Shaping a nanobody against an ECF-type sigma factor

The target is an RNA polymerase ECF-type sigma factor from Flavobacteriaceae: MLSLFYPIVLNYKEQFTLSEKELIERCCKQDLRAQSELYQLFADKLFHVCLKYSKNYEDAEDTLQDSFLSIFSKIHQYKKKGSFEGWMKRVVINTALQKYRSKAMLNTVPEENIEEGTGEINFEKENISVDYLLSLIQELPDRYRLVFNLYVLDRFSHKEIAAMLKISEGTSKSNLSRARCFLKQKIEANQHIEK

The binder begins as this nanobody: QVQLVETGGGLVQPGGSLKLSCAASGSISRIGMMGWYRQAPGKQRELVATMIGKRFTFSEDSVKGRFTISRDNAKNTVYLQMNSLKPEDTAVYYCNALVSGSSGRQYWGQGTQVTVSS

The two are predicted to dock like this:
Amino acid sequence: MLSLFYPIVLNYKEQFTLSEKELIERCCKQDLRAQSELYQLFADKLFHVCLKYSKNYEDAEDTLQDSFLSIFSKIHQYKKKGSFEGWMKRVVINTALQKYRSKAMLNTVPEENIEEGTGEINFEKENISVDYLLSLIQELPDRYRLVFNLYVLDRFSHKEIAAMLKISEGTSKSNLSRARCFLKQKIEANQHIEK
Amino acid sequence: QVQLVETGGGLVQPGGSLKLSCAASGSISRIGMMGWYRQAPGKQRELVATMIGKRFTFSEDSVKGRFTISRDNAKNTVYLQMNSLKPEDTAVYYCNALVSGSSGRQYWGQGTQVTVSS
């Protein structure tokens, strides 16, 4: 009778998660094991942040890699004001936005040629899954996707968004309106074509 | 279920080279991190090298400059090129992977023996 050998789950405390404080301190010292465990604990959550700011999976994975480089290099700057997860999310958002800050297209489209949406979208009322919503957000043009995520999902003001993207507040408001219109039209078209 | 299979171990003289390979199969849609550990008899398993994505590599100081980790994401395969091997590198080498969306679950291969002796 033959049996397959499977890897033994390690029982040492060093194989399990560290306390958050200990993990941060060791990452500040560039401890390889601590850095690996930080990635294991937060990669999934931070990847979801990358996904909503990205047009596809490959772009999101690239952003996640760049984000962890930034987190590891900047972790000594975390001053424990607010949650550590919140601090890392802010690093991820900033990393995602870097890809677009030099693109002139964030500043331009004649606003008079764009239909403006006036209402908020109630995703629970529309019976829309999170995965479907994510796919629609990924279909948005870059400039609309960024403003929609920052304003609607991550609760930044138009003033903050203007500073972060180096655009006017008017452009931020217009891009949000266009994003809402795009999403509303996609949702309504899907309900109409539903068979 | 992820399965990891290591190959490329064997017996080699000091100063020699080996290339280890670890192929992942099964439910492998998002392997974000792969790496190599080793365990000598009577010792704790220690990290040798790891790779996150395509660009982030971490190596222990004792193997830096001698061992090179690389990854073929299309094949979900990680490699460890081991050069200038020393008797102290003798160990069972284990492949490790972290699958995204598995709540941090790690998967391990069965190991491949590397023996460095004259």

The site is a helical surface spanning parts of target residues L32 to F72. Numbering runs sequentially along each chain, without an antibody scheme. Every structure and binding effect described here is computed, not measured. Each mutant carries one binder substitution and is compared with the reference, the best design so far. The first reference is the starting nanobody, which the model cannot place reliably on the target.

Problem. F58L replaces an aromatic residue in CDR2 whose contacts are unknown, given that uncertain placement. What does leucine change?

Solution. The mutant is more likely to bind, by the model, and becomes the reference. A defined complex emerges, with L58 against target L32 and Q35. A smaller side chain probably fits here more easily than the ring.

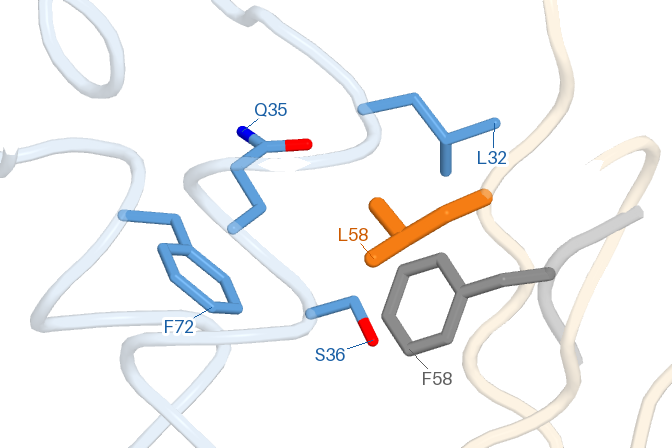
F58L near target L32, Q35, S36 and F72, with the old side chain gray, the new one orange and target residues blue. Each close-up shows one of several predicted models, with close polar atoms joined by dashes; the text follows the consensus of the predictions, so the two can differ.

Problem. M33 in CDR1 rests against target Y39 and Q40. How does M33R fare?

Solution. The model makes binding far less likely and loses track of the placement. Arginine is long like methionine, but its charge may be costly to bury on these neutral residues.

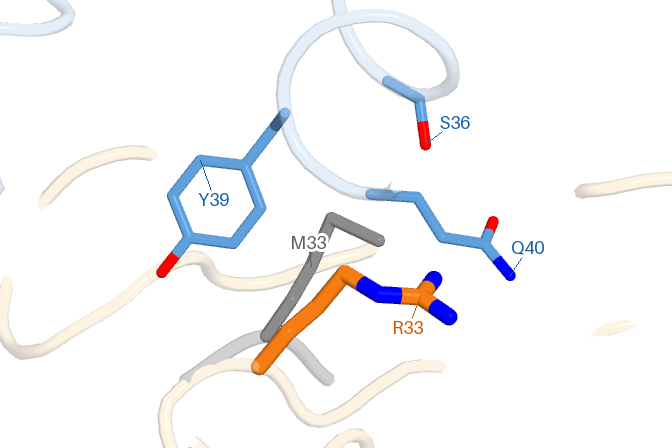
M33R near target S36, Y39 and Q40.

Problem. I52 in CDR2 leans on target Y39. What follows from I52T?

Solution. This mutant is less likely to bind, by the model, and has no reliable pose. Threonine keeps the branch but is shorter and more polar, presumably a poorer partner for the ring.

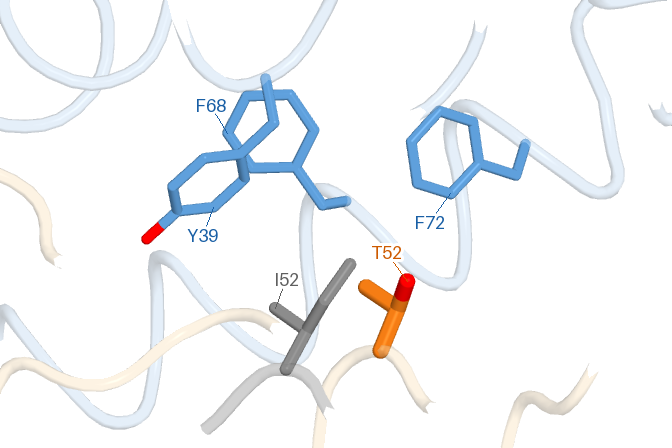
I52T near target Y39, F68 and F72.

Problem. S59 in CDR2 only grazes target L32. What does S59M do?

Solution. The predicted chance of binding is about the same, so the reference stays. Methionine also just grazes L32, suggesting that its length goes unused. A salt bridge from binder K54 to target E58 disappears at no evident cost.

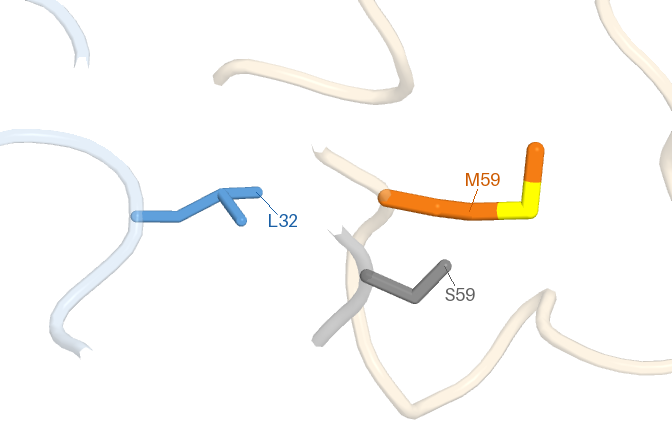
S59M near target L32.

Problem. G101 in CDR3 makes a backbone hydrogen bond to target D44. What is the effect of G101R?

Solution. Binding becomes less likely in the model, and the placement turns uncertain. Although arginine could pair with aspartate, the loop may need glycine's small size or flexibility.

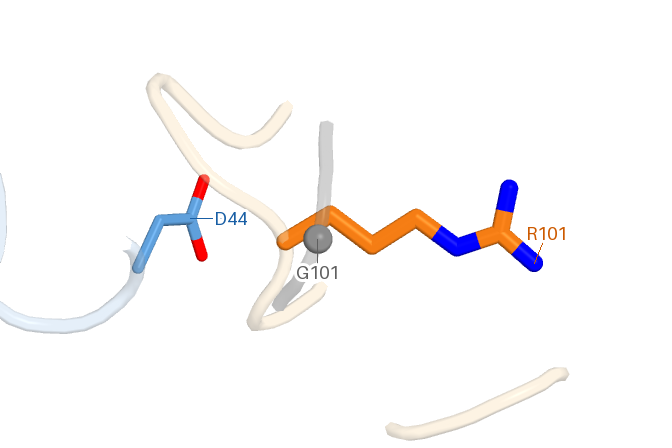
G101R near target D44, with the mutant laid onto the earlier design's pose.

Problem. I52L rearranges the binder side chain that lies against target Y39. How does it compare?

Solution. By the model, it is less likely to bind, and no dependable complex forms. Leucine matches isoleucine in size and greasiness, so shape appears to matter.

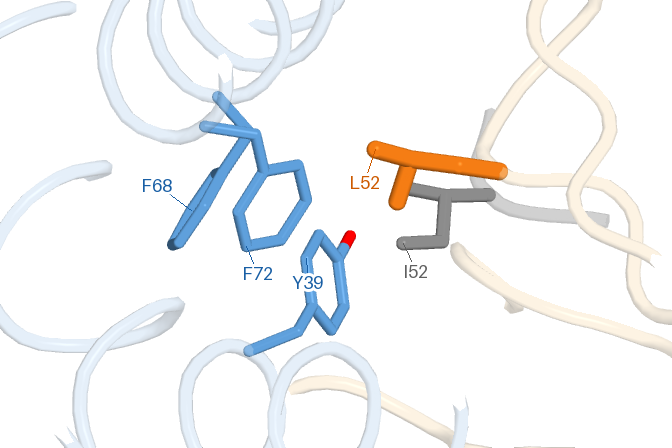
I52L near target Y39, F68 and F72.

Problem. S103 in CDR3 makes faint contact with target D44. What happens with S103V?

Solution. The model rates binding less likely and cannot settle on a pose. A nonpolar branch may sit poorly beside the carboxylate, where serine's hydroxyl is compatible.

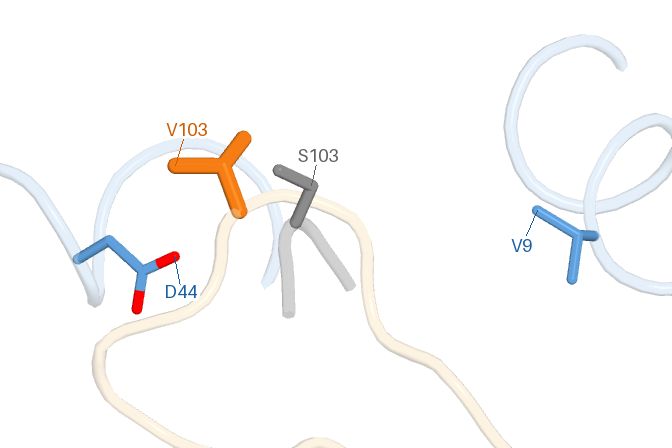
S103V near target V9 and D44.

Problem. I52V shortens the binder's contact residue for target Y39 by a carbon. What results?

Solution. The mutant is less likely to bind, by the model, with its placement unresolved. Taken with threonine and leucine, this suggests that both isoleucine's reach and its branching count.

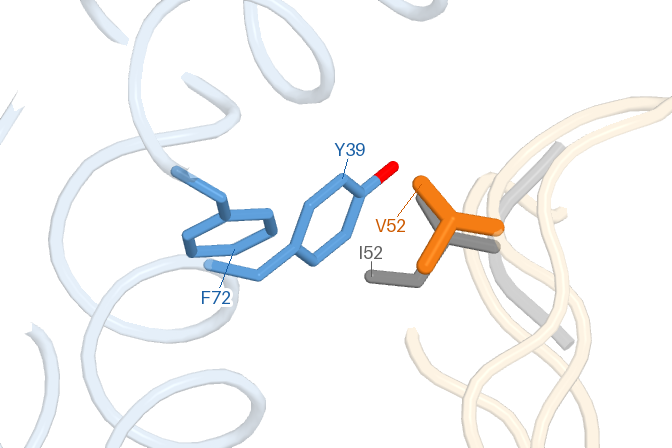
I52V near target Y39 and F72.

Problem. S100 in CDR3 brushes target Y39 and D44. How does S100V fare?

Solution. Binding is far more likely, by the model, and this mutant becomes the reference. V100 nestles against target Y39, A43, F47 and L64, apparently filling a hydrophobic patch that serine left unused. The gain comes despite losing a salt bridge between binder K54 and target D62.

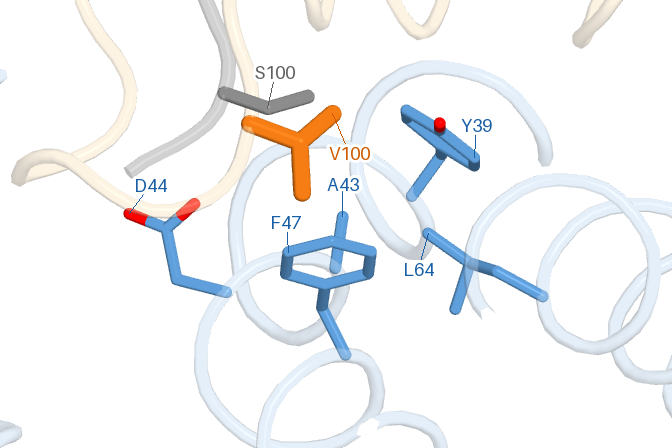
S100V near target Y39, A43, D44, F47 and L64.

Problem. G53 in CDR2 lies just within reach of target Q65. What does G53Q bring?

Solution. The model finds this mutant less likely to bind. Q53 hydrogen-bonds to target Y39 and presses on Y39 and Q65, but binder K54 loses its backbone hydrogen bond to Q65. The added side chain probably displaces the loop, costing more than it earns.

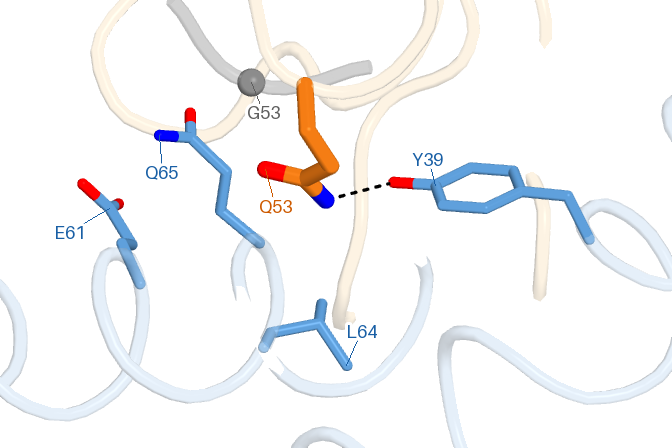
G53Q near target Y39, E61, L64 and Q65.

Problem. Binder L58 sits against target L32 and Q35. What is the effect of L58T?

Solution. The mutant is about as likely to bind, by the model, and leucine stays. T58 keeps only the L32 contact, while binder T50, I52 and F56 gain packing on target L32, F72 and Q35, respectively. These neighbours seem to compensate for the smaller residue.

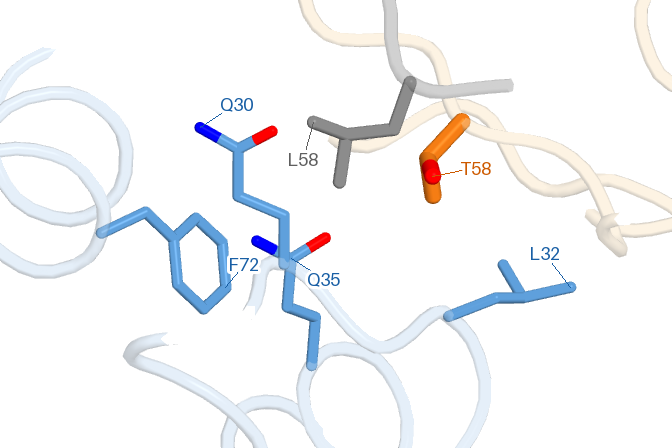
L58T near target Q30, L32, Q35 and F72.

Problem. L98 in CDR3 lies against target Y39 and Q40. How does L98N compare?

Solution. In the model, binding is less likely. N98 only skims Y39, and binder V100 loses contact with target A43. A polar amide probably cannot replace leucine's nonpolar surface here.

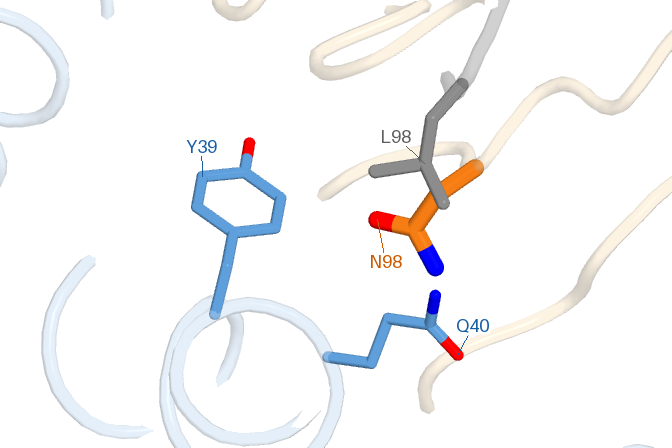
L98N near target Y39 and Q40.

Problem. S59T adds a methyl group where the binder grazes target L32. What changes?

Solution. The modelled likelihood of binding hardly moves, and serine stays. Threonine's contact with L32 is equally faint, so position 59 seems peripheral.

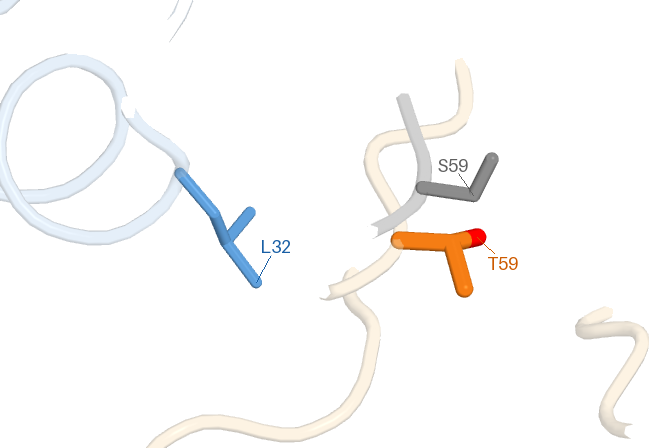
S59T near target L32.

Problem. T50 in CDR2 has only light contact with target L32. What follows from T50I?

Solution. The model judges this mutant more likely to bind, making it the reference. I50 packs against target L32 and S36, probably because its longer, nonpolar branch closes a gap. Binder R30 also gains contact with target E61 and binder L58 with target F72, while V100 slips off target A43.

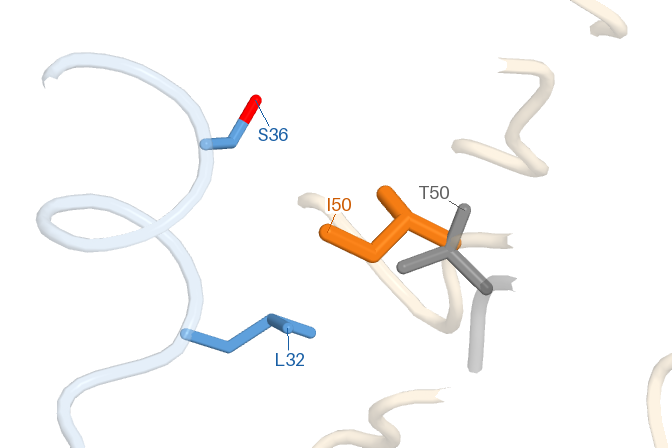
T50I near target L32 and S36.

Problem. G53A puts a methyl on the binder glycine that skims target Q65. How does it fare?

Solution. It is far less likely to bind, by the model. A53 packs on Q65, but binder K54 and R55 both lose their backbone hydrogen bonds to it. Binder R30 trades packing on target E61 for a hydrogen bond to target Y57. As with glutamine, a side chain here seems to disturb the loop's approach.

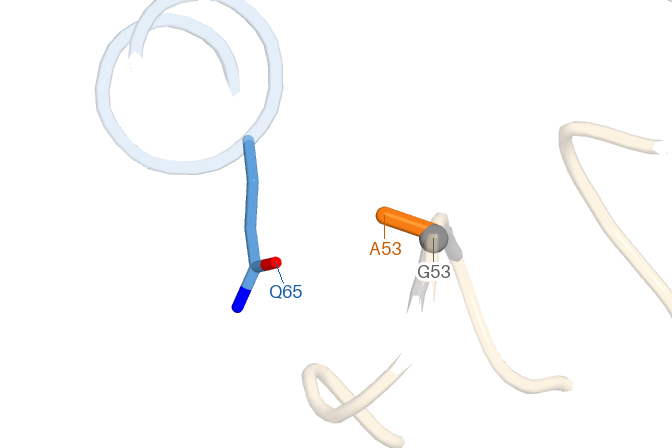
G53A near target Q65, with the old binder laid onto the new pose.

Problem. M33T places a short, branched residue where the binder meets target Y39 and Q40. What results?

Solution. Binding is far less likely, according to the model. T33 reaches Y39 but not Q40. Backbone hydrogen bonds from binder G32 to target Y39 and from binder R55 to target Q65 vanish, as does binder I50's contact with target S36. Considering arginine too, this position seems to need both length and a nonpolar character.

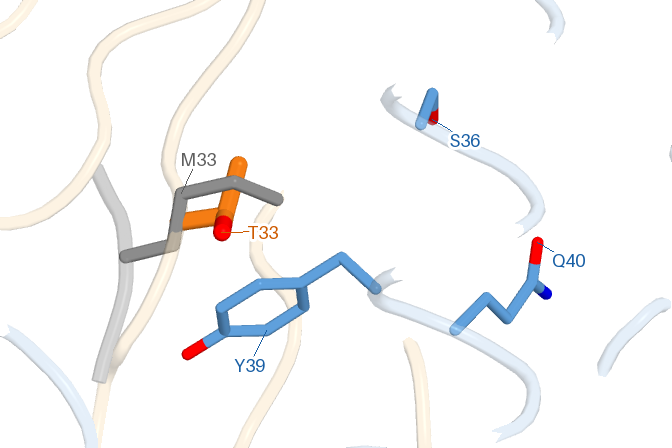
M33T near target S36, Y39 and Q40.

The best design carries F58L, S100V and T50I. By the model, it is far more likely to bind than the starting nanobody, and its interface is confidently predicted: QVQLVETGGGLVQPGGSLKLSCAASGSISRIGMMGWYRQAPGKQRELVAIMIGKRFTLSEDSVKGRFTISRDNAKNTVYLQMNSLKPEDTAVYYCNALVVGSSGRQYWGQGTQVTVSS

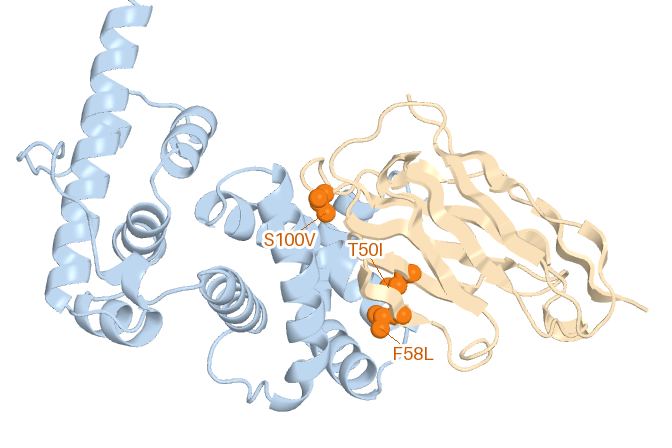
The final complex, with the target pale blue, the binder pale orange and side chains that differ from the start as orange spheres.

The predictions favor a binder that surrounds target Y39 with well-fitted nonpolar side chains: methionine at 33, isoleucine at 52, leucine at 98 and valine at 100, which also reaches target F47 and L64. Beside target L32, they favor isoleucine at 50 and a modest side chain at 58, leucine or threonine rather than phenylalanine. Position 59 tolerates the substitutions tried. Binder F56 covers target F68, L69 and F72, though its importance is untested.

Backbone hydrogen bonds complete the modelled interface, linking binder G32 to target Y39, K54 and R55 to target Q65, and G101, S103 and G104 to target D44. The predictions favor keeping glycine at 53 and 101 and serine at 103. They argue against adding charge or polarity around Y39, reshaping I52, or gaining a side-chain contact at the expense of these backbone bonds.